Fitting an antibody to a charged helix and its neighboring strands

A protein surface rich in charged side chains poses a chemical problem. Its acids and bases are well solvated, so a binder that covers them must replace the water it displaces with suitable partners, while also fitting the nonpolar atoms in between. The target here, a bacterial polymerase beta nucleotidyltransferase domain-containing protein, presents such a surface to an antibody Fv. All structures and outcomes below are computed predictions, not measurements.

Target sequence: MERNMERSKTSVEEIVQRIADHLRPEKIILFGSRAQGKAQGKASPESDIDLLIVYAGPKSKREVKLEVHSLFKHPDFSMDVFVLTPQELEMQKAIANTLAREVTESGVVFYG

Starting antibody: VH: QVQLQESGPGLVKPSQTLSLTCSFSGFSEPKDDLIFGWIRQPSGKGLEWLAYIFLSNYKEYNPSLKSRLTISKDTSKNQVSLKITSVTAADTAVYFCARLKNFLFAYWGQGTLVTVSS VL: DIQMTQSTSSLSASVGDRVTITCRASQRIDNKLAWYQQKPGKAVKLLIYYASNLQSGVPSRFSGSGSGTDYTLTISSLQQEDFATYFCQQFVSAPRTFGQGTKLEIK

Co-folded model of the target and the binder:
């Protein structure tokens, strides 16, 4: 864990709270290296932040991704945003080598 | 061991600025991960969220009060502060500081009564 | 904004009673609802999160249920220490909003 004393790094909890407050998704799930490290008691703030947004609203996936990134004007973090509908997540989680499967196996639910 | 303690002036005259301080201690998380908010309760009425302050110093305000509110933090002193300008009798309330964790107000102070009276 | 409505402002009940407190959201909130207990002069306590999950240290006589827009808090056998005001709160979006509260009084 590393802190930037001149500019505090934005935490995953803040990122997720701001996304939830403005987008109203069904779920927000952290996955990838940050989720594995956190689940094992090891977290690295230098890792990319990989988020799955489970979204059931009227916006397209592209619109959702753009809206999420627009919430952070000058981010001090690197974030990849993925979007699935609730149906896609449920259907795809049983299929090997899918994002849905990886998230189901190793993700940490932060919201929903 | 988690503690939140509000401190305020008790009595404020109309048109003045109300200043509140919340002192916090006993959290196991790094200070930079802590998110705090202010909630108030006028006598005999419900709870009204006022503001949050985030790790990045990003702030959210209740839109109905935004023009009069300023939230700030001083992590070296373990404090979060709220100012409300141009107070009226409608600002008479018990003011609570709370820790926001996982979208929930998980820990609250006991509240401090502020009365606006001439 | 999402409005939270607790249609009953006060309830009278006796120790041992089963009590149900209701909360309705103006829009679908899909279990993103919390219940809080407030007693005079004490810090507010979180009781239930995500509509039905008990917060650590909350007695098992408390339970929550509901979906969509309609939610309930149930106390299965009321104890003396349960006389308090109960608030629901949505955590779907900002601004975070609370119900008006339901005061539970000794009959």
């Amino acid at each position: 864990m590393e802190r930037n004393m001149e500019r505090s790094k934005t935490s995953v909890e803040e990122i997720v709270q701001r996304i939830a407050d403005h987008l109203r998704p069904e779920k927000i799930i952290l996955f990838g290296s940050r989720a594995q490290g956190k689940a094992q008691g090891k977290a690295s703030p230098e890792s990319d932040i990989d988020l799955l947004i489970v979204y059931a609203g009227p916006k397209s996936k592209r619109e959702v991704k753009l809206e999420v990134h627009s919430l952070f004007k000058h981010p001090d973090f690197s974030m990849d945003v993925f979007v699935l509908t609730p149906q896609e997540l449920e259907m795809q989680k049983a299929i090997a080598n899918t994002l849905a499967r990886e998230v189901t196996e190793s993700g940490v639910v932060f919201y929903g | 061991q988690v503690q939140l303690q509000e401190s305020g002036p008790g009595l404020v005259k109309p048109s003045q600025t109300l200043s509140l301080t919340c002192s916090f201690s006993g959290f196991s998380e790094p200070k930079d991960d802590l998110i705090f908010g202010w909630i108030r309760q006028p006598s005999g009425k419900g709870l009204e969220w006022l503001a949050y302050i985030f790790l990045s110093n990003y702030k959210e305000y209740n839109p109905s009060l935004k023009s009069r509110l300023t939230i700030s933090k001083d992590t070296s002193k373990n404090q979060v502060s709220l100012k409300i300008t141009s107070v009226t009798a409608a600002d008479t309330a018990v003011y609570f500081c709370a820790r926001l964790k996982n979208f929930l107000f998980a820990y609250w102070g006991q509240g401090t009564l502020v009365t606006v009276s001439s | 904004d999402i409005q939270m409505t607790q249609s009953t402002s006060s309830l009278s009940a006796s120790v041992g009673d089963r009590v149900t407190i209701t909360c309705r959201a103006s829009q679908r909130i899909d279990n993103k609802l919390a219940w809080y207990q407030q007693k005079p002069g004490k810090a507010v306590k979180l009781l239930i999160y995500y509509a039905s999950n008990l917060q650590s240290g909350v007695p098992s006589r408390f339970s929550g249920s509901g979906s969509g827009t309609d939610y309930t808090l149930t106390i299965s056998s009321l104890q003396q220490e349960d006389f308090a005001t109960y608030f629901c709160q949505q955590f779907v979006s900002a601004p975070r909003t609370f119900g008006q509260g339901t005061k539970l009084e000794i009959k």

Residues are numbered sequentially along each chain, not by an antibody convention. The heavy chain lies along a target helix running through Glu13, Glu14, Val16, Gln17, Arg18, Ala20 and His22. The light chain meets the same helix at Asp21, the following loop at Arg24, strand residues Glu26 and Tyr111, and the terminal Gly112. Each candidate is compared with the template, meaning the best design so far, which at first is the starting antibody.

The first candidate changes light aspartate 30 to asparagine and light lysine 32 to isoleucine. Asp30 sits near the like charge of target Glu26, while Lys32 hydrogen bonds to that residue's backbone and rests against target Tyr111. Predicted affinity falls sharply, and no reliable binding arrangement emerges. Isoleucine cannot supply the lysine's hydrogen bond, which may outweigh any relief of repulsion, although the two effects are not separated.

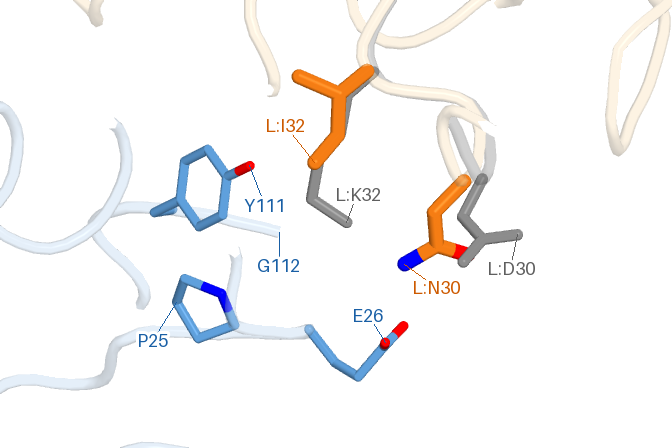
Light lysine 32 to isoleucine and aspartate 30 to asparagine are overlaid on the template pose near target Glu26 and Tyr111, with old side chains gray, new ones orange and target residues blue. The close-ups each come from a single predicted structure, whose polar contacts are dashed; the discussion ignores those that don't recur across predictions.

Next, heavy phenylalanine 54 to aspartate is paired with heavy asparagine 102 to lysine. Phe54 lies against target Glu14, Gln17 and Arg18, and the backbone of Asn102 bonds to target Glu13. This candidate is predicted to bind far worse, and its placement is uncertain. Replacing a ring with an acid beside Glu14 is a plausible cause, but the lysine could also contribute.

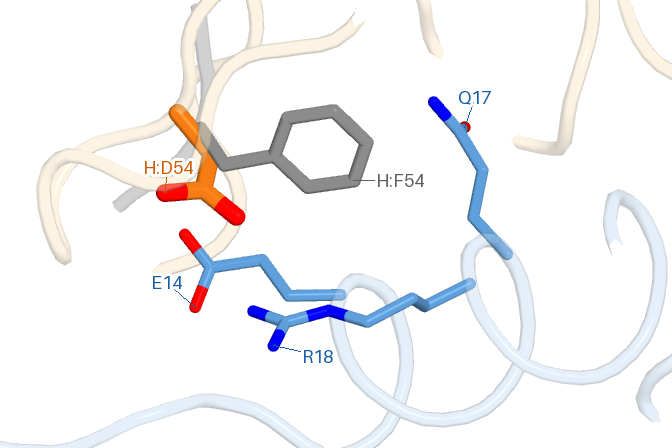
Heavy phenylalanine 54 to aspartate is shown with target Glu14, Gln17 and Arg18.

Changing heavy tyrosine 58 to leucine replaces a ring that leans on target Arg18. The modelled interaction gets much weaker, leaving no dependable structure to inspect. A flat ring may support the arginine better than a branched side chain does.

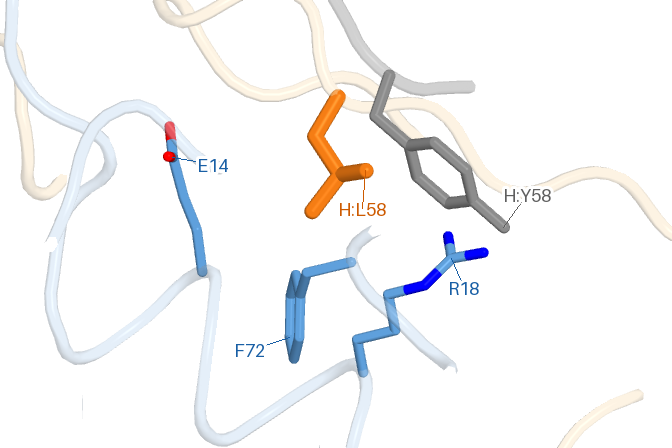
Heavy tyrosine 58 to leucine appears beside target Glu14, Arg18 and Phe72.

Heavy phenylalanine 103 to proline alters the third heavy-chain binding loop, where the ring spans target Val16, Gln17, Ala20 and Tyr111. Predicted affinity decreases steeply. The new contacts cannot be assigned, but proline probably covers less of this largely nonpolar patch, and it also constrains the backbone.

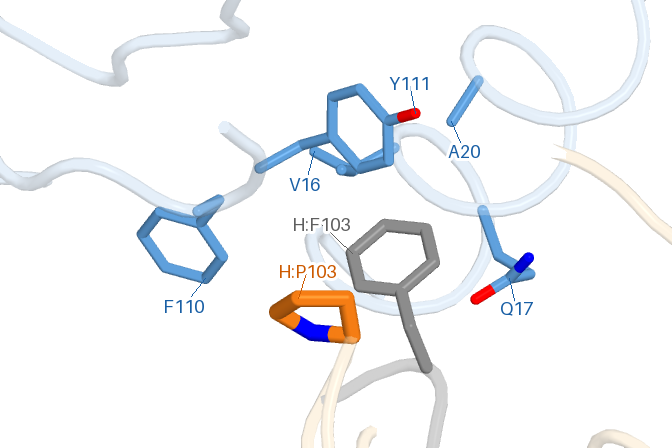
Heavy phenylalanine 103 to proline faces target Val16, Gln17, Ala20 and Tyr111.

At the same patch, another candidate changes heavy phenylalanine 103 to glutamate. It is predicted to bind much worse and finds no convincing orientation. Burying a carboxylate against valine and alanine would likely strip away its water without compensation.

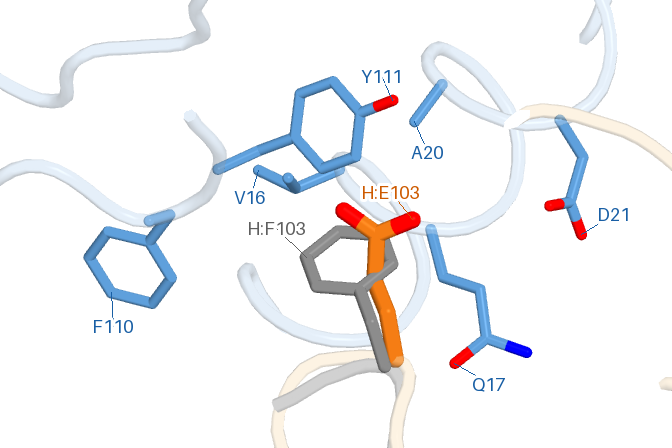
Heavy phenylalanine 103 to glutamate is overlaid on the template pose near target Val16, Ala20 and Asp21.

Combining heavy phenylalanine 54 to aspartate with heavy phenylalanine 103 to leucine replaces both rings that flank target Gln17. Predicted affinity falls a long way, and the complex is poorly defined. Leucine preserves nonpolar character, but because the aspartate accompanies it, its own suitability remains unknown.

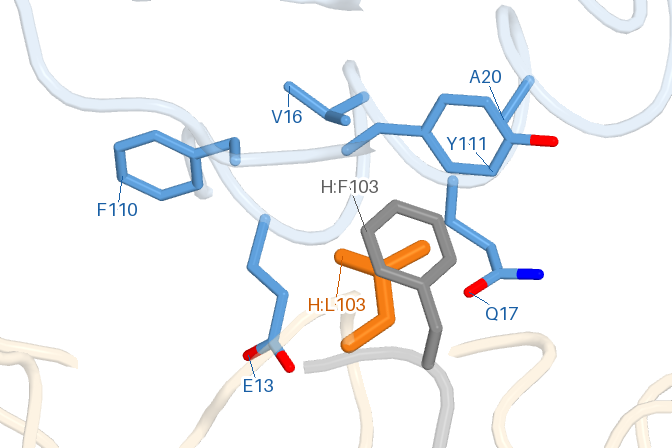
Heavy phenylalanine 103 to leucine is drawn with target Val16, Gln17, Ala20 and Tyr111.

The next candidate changes heavy leucine 55 to glycine and light arginine 96 to lysine. Leu55 only grazes target Ser8, Ser11 and Glu14, whereas Arg96 forms a salt bridge with target Asp21. Predicted affinity rises, and both changes enter the template. The Gly55 backbone now hydrogen bonds to Glu14, and Lys96 keeps the salt bridge. Elsewhere, heavy Asp33 meets target Ser11, heavy Glu60 approaches the like charge of Asp21, and light Val92 loses its backbone bond to target Tyr111. Glycine's flexibility may let the loop settle against the helix, though this pair alone cannot assign the credit.

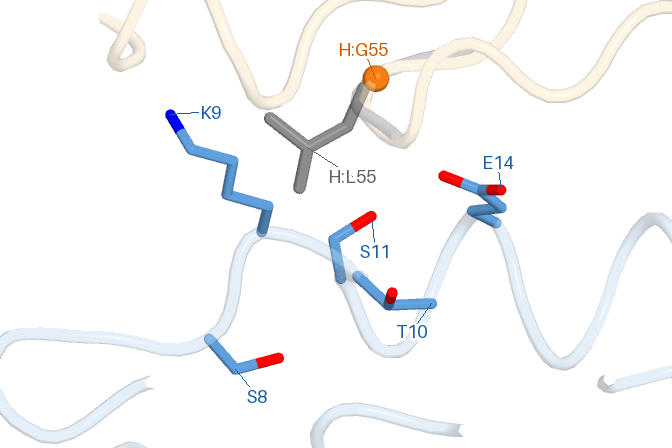
Heavy leucine 55 to glycine is shown near target Ser8, Ser11 and Glu14.

On this template, heavy aspartate 32 to lysine reverses a charge that lightly brushes target Lys9. Predicted affinity is essentially unchanged, so the aspartate stays. The lysine makes only glancing contact with target Ser8, suggesting a position too peripheral for charge to matter much.

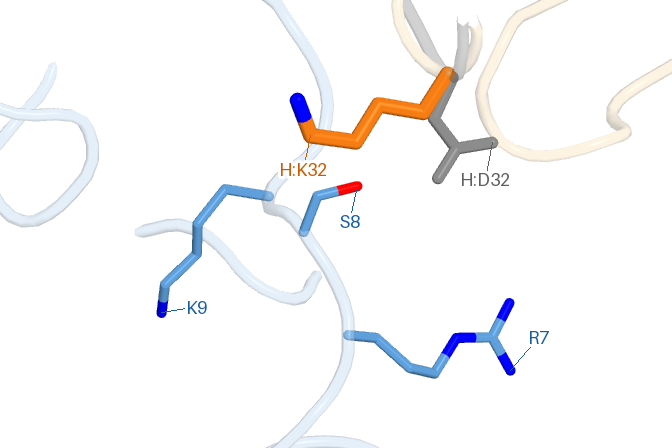
Heavy aspartate 32 to lysine appears with target Arg7, Ser8 and Lys9.

Light aspartate 30 to histidine removes the acid near target Glu26. The modelled interaction holds about level, and the template stands. Histidine scarcely reaches Glu26, while light Phe91 gains contact with target Tyr111 and heavy Asp33 leaves target Ser11. The repulsion at position 30 is apparently cheap, perhaps because water screens it.

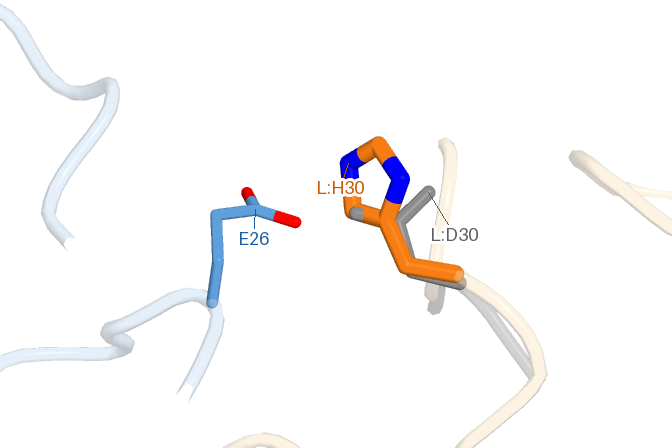
Light aspartate 30 to histidine is drawn beside target Glu26.

Light serine 93 to tyrosine enlarges a residue that rests against target Arg24. This candidate is predicted to bind about equally well and is not retained. Tyrosine touches target Asp21 as well as Arg24, but covering more of this polar surface seems to bring little net benefit.

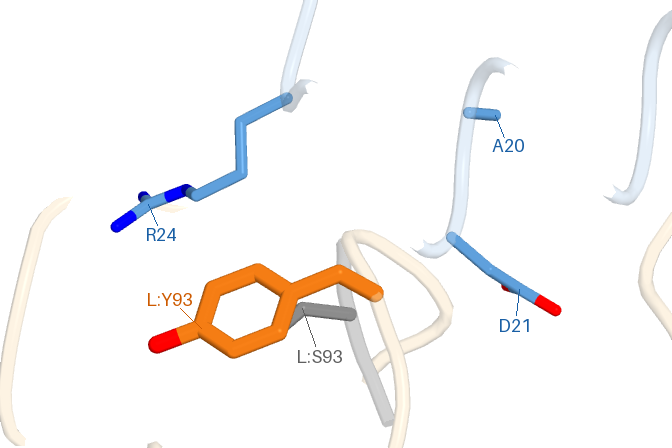
Light serine 93 to tyrosine is shown with target Ala20, Asp21 and Arg24.

Light phenylalanine 91 to lysine replaces a ring in marginal contact with target Tyr111. Predicted affinity decreases. The antibody docks differently, with the Lys91 backbone bonding to target Gln17. Since the ring makes so little direct contact, its value may lie in supporting the surrounding loops.

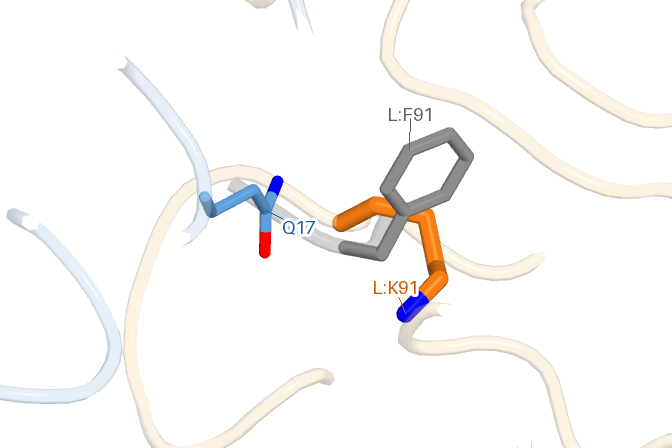
Light phenylalanine 91 to lysine appears near target Gln17, with the template overlaid on the new pose.

Heavy arginine 99 to glutamine neutralizes a residue that forms a salt bridge with target Glu13. Predicted affinity hardly moves, and arginine remains in the template. Glutamine has no persistent target partner, and heavy Asp33 and Ile35 lose contacts too. These losses do not explain the level outcome, although a salt bridge can cost nearly as much in desolvation as it returns.

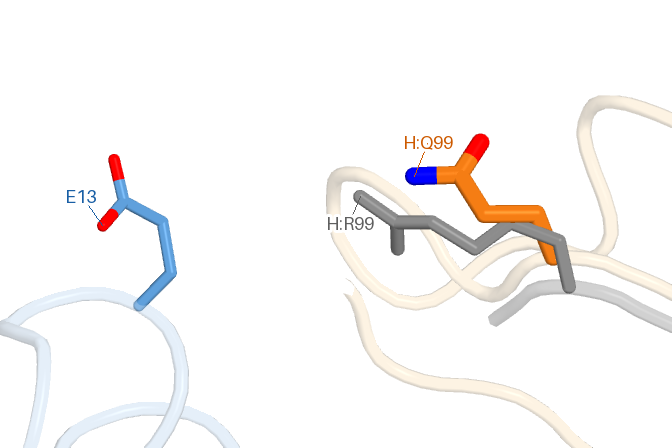
Heavy arginine 99 to glutamine is drawn with target Glu13.

Another pairing takes heavy tyrosine 58 to leucine and heavy phenylalanine 103 to glycine. In this template, Tyr58 contacts target Arg18, and Phe103 covers target Val16, Gln17, Ala20, Phe110 and Tyr111. The modelled interaction gets weaker. Leu58 still touches Arg18, which gains a salt bridge from heavy Glu60. Gly103 offers only a backbone bond to Gln17, and heavy Asn102 loses its bond to target Glu13. Uncovering the patch is a likely cost, though neither change is isolated. The loss is milder than with Leu58 alone, possibly reflecting the different template or the new polar contacts.

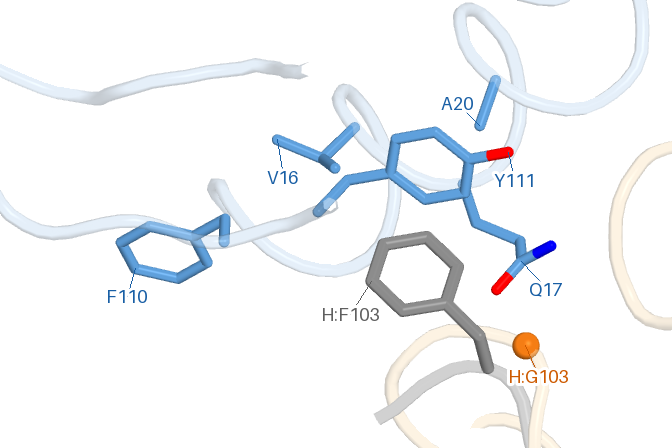
Heavy phenylalanine 103 to glycine faces target Val16, Gln17, Ala20, Phe110 and Tyr111.

Heavy serine 56 to asparagine changes a residue that bonds to target Glu14 through both backbone and side chain. Predicted affinity stays much the same, so serine is kept. Asparagine bonds to target Thr10 and Glu14 and touches Lys9, but heavy Gly55 loses its bond to Glu14. One polar network seems to substitute for another.

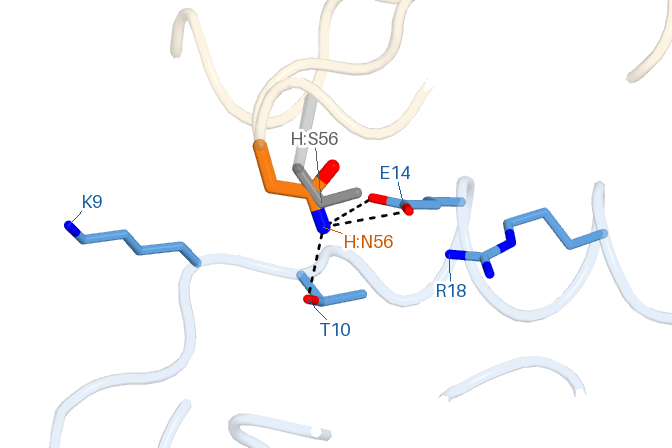
Heavy serine 56 to asparagine is shown among target Lys9, Thr10 and Glu14.

Light valine 92 to arginine lengthens a side chain lying against target Arg24. Predicted affinity increases, and this candidate becomes the template. Arg92 keeps that contact, hydrogen bonds to the backbones of target Arg24 and Pro25, and forms a salt bridge with target Glu26. Its own backbone bonds to target Tyr111, against which light Phe91 now settles. This network probably more than repays the cost of bringing two arginines together.

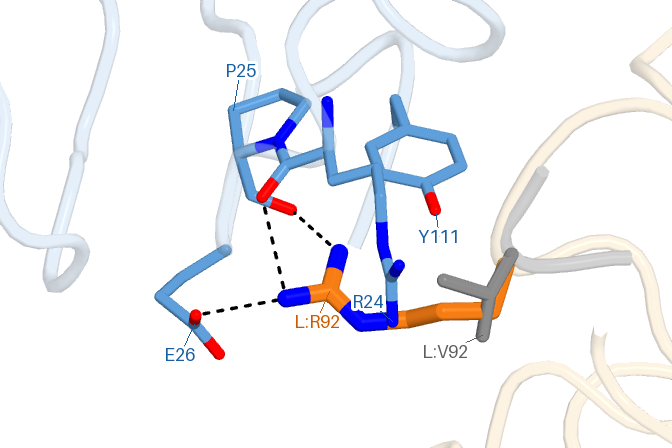
Light valine 92 to arginine appears with target Arg24, Pro25, Glu26 and Tyr111.

Heavy phenylalanine 103 to arginine puts a positive charge where the ring covers target Val16, Ala20 and their neighbors. The candidate is predicted to bind far worse, with no trustworthy docking geometry. Taken with the glutamate result, this suggests that the patch favors a nonpolar ring over a charge of either sign.

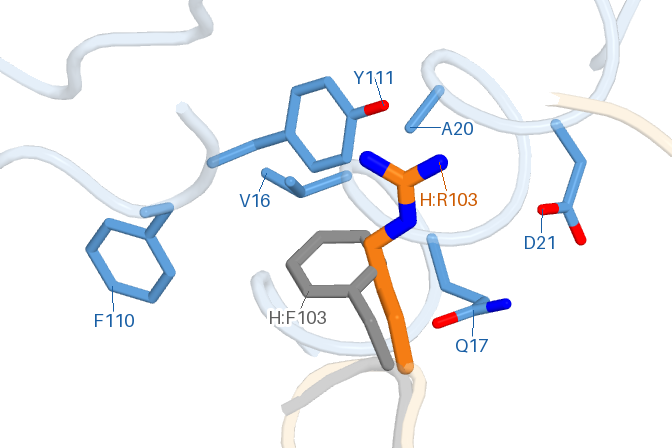
Heavy phenylalanine 103 to arginine is overlaid on the template pose near target Val16, Ala20 and Tyr111.

Light arginine 92 to lysine conserves the charge of the residue linking target Arg24, Pro25, Glu26 and Tyr111. Predicted affinity falls. The antibody shifts to another pose, in which Lys92 merely skims target Glu14 and Gln17. Charge alone appears insufficient, presumably because arginine's broad guanidinium group can reach several acceptors that lysine's single amine cannot span.

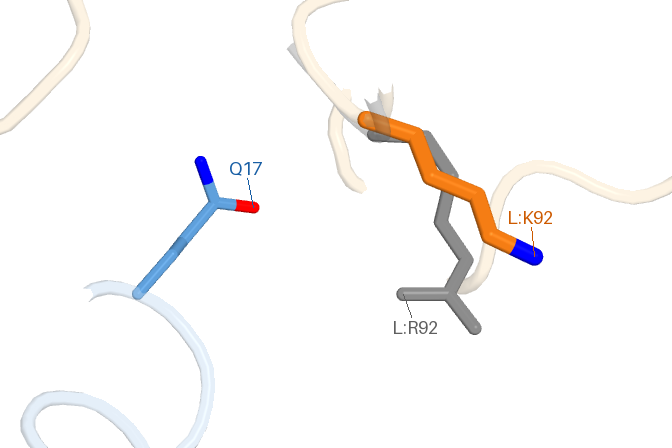
Light arginine 92 to lysine is drawn near target Gln17, with the template overlaid on the new pose.

Light lysine 96 to arginine returns the starting residue to the salt bridge with target Asp21. The modelled interaction gets stronger, and the change is kept. Arg96 holds the bridge and adds a hydrogen bond to target Gln17, although heavy Phe54 and Leu100 lose contact with that glutamine. The added bond may explain the gain. The result also hints that heavy Gly55 drove the earlier paired improvement, though the template has changed in between.

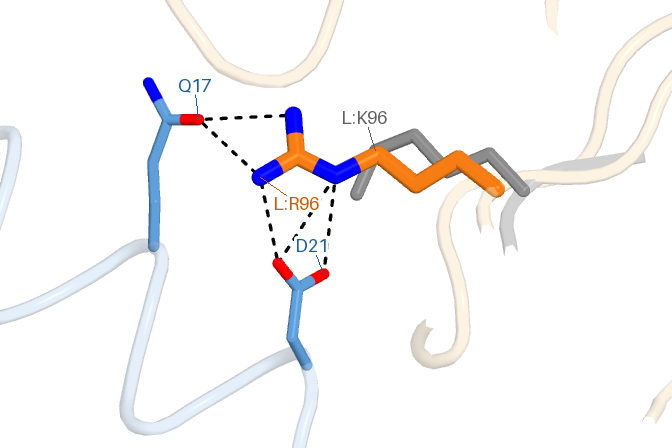
Light lysine 96 to arginine is shown with target Gln17 and Asp21.

This candidate is the best of the series. It differs from the start by heavy leucine 55 to glycine and light valine 92 to arginine, and it is predicted to bind far better, with moderate confidence in the modelled interface.

Final antibody: VH: QVQLQESGPGLVKPSQTLSLTCSFSGFSEPKDDLIFGWIRQPSGKGLEWLAYIFGSNYKEYNPSLKSRLTISKDTSKNQVSLKITSVTAADTAVYFCARLKNFLFAYWGQGTLVTVSS VL: DIQMTQSTSSLSASVGDRVTITCRASQRIDNKLAWYQQKPGKAVKLLIYYASNLQSGVPSRFSGSGSGTDYTLTISSLQQEDFATYFCQQFRSAPRTFGQGTKLEIK

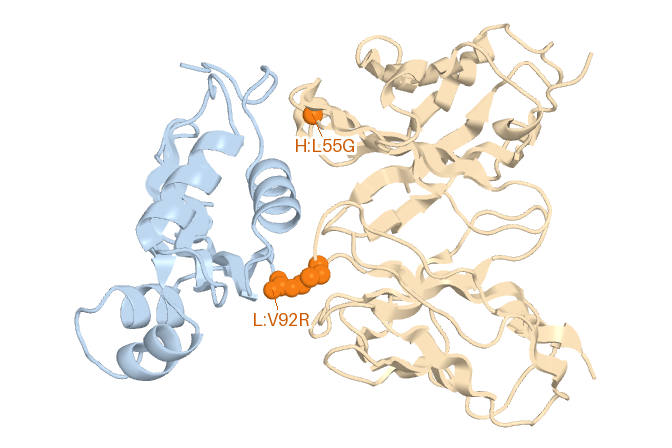
The final complex shows the target in pale blue and the antibody in pale orange, with side chains that differ from the start as orange spheres.

Against this target, the predictions favor aromatic packing surrounded by well-matched polar groups. Heavy position 103 is best served by phenylalanine over target Val16, Ala20 and Tyr111, and heavy 58 by tyrosine against target Arg18. Light Phe91 is also worth keeping, as are heavy Phe54 and light Lys32, though the evidence for those two comes only from paired changes. Small residues at heavy 55 and 56 suit backbone bonding to target Glu14. Arginine is favored at light 92, facing target Glu26 and the adjacent backbone, and at light 96, facing target Asp21 and Gln17.

The predictions disfavor charge or proline at heavy 103, removal of the packing rings, and lysine in place of either of those light-chain arginines. The single changes tried at heavy 32, 56 and 99 and at light 30 and 93 make little computed difference, so an extra contact or a relieved repulsion is not by itself a reason to expect tighter binding.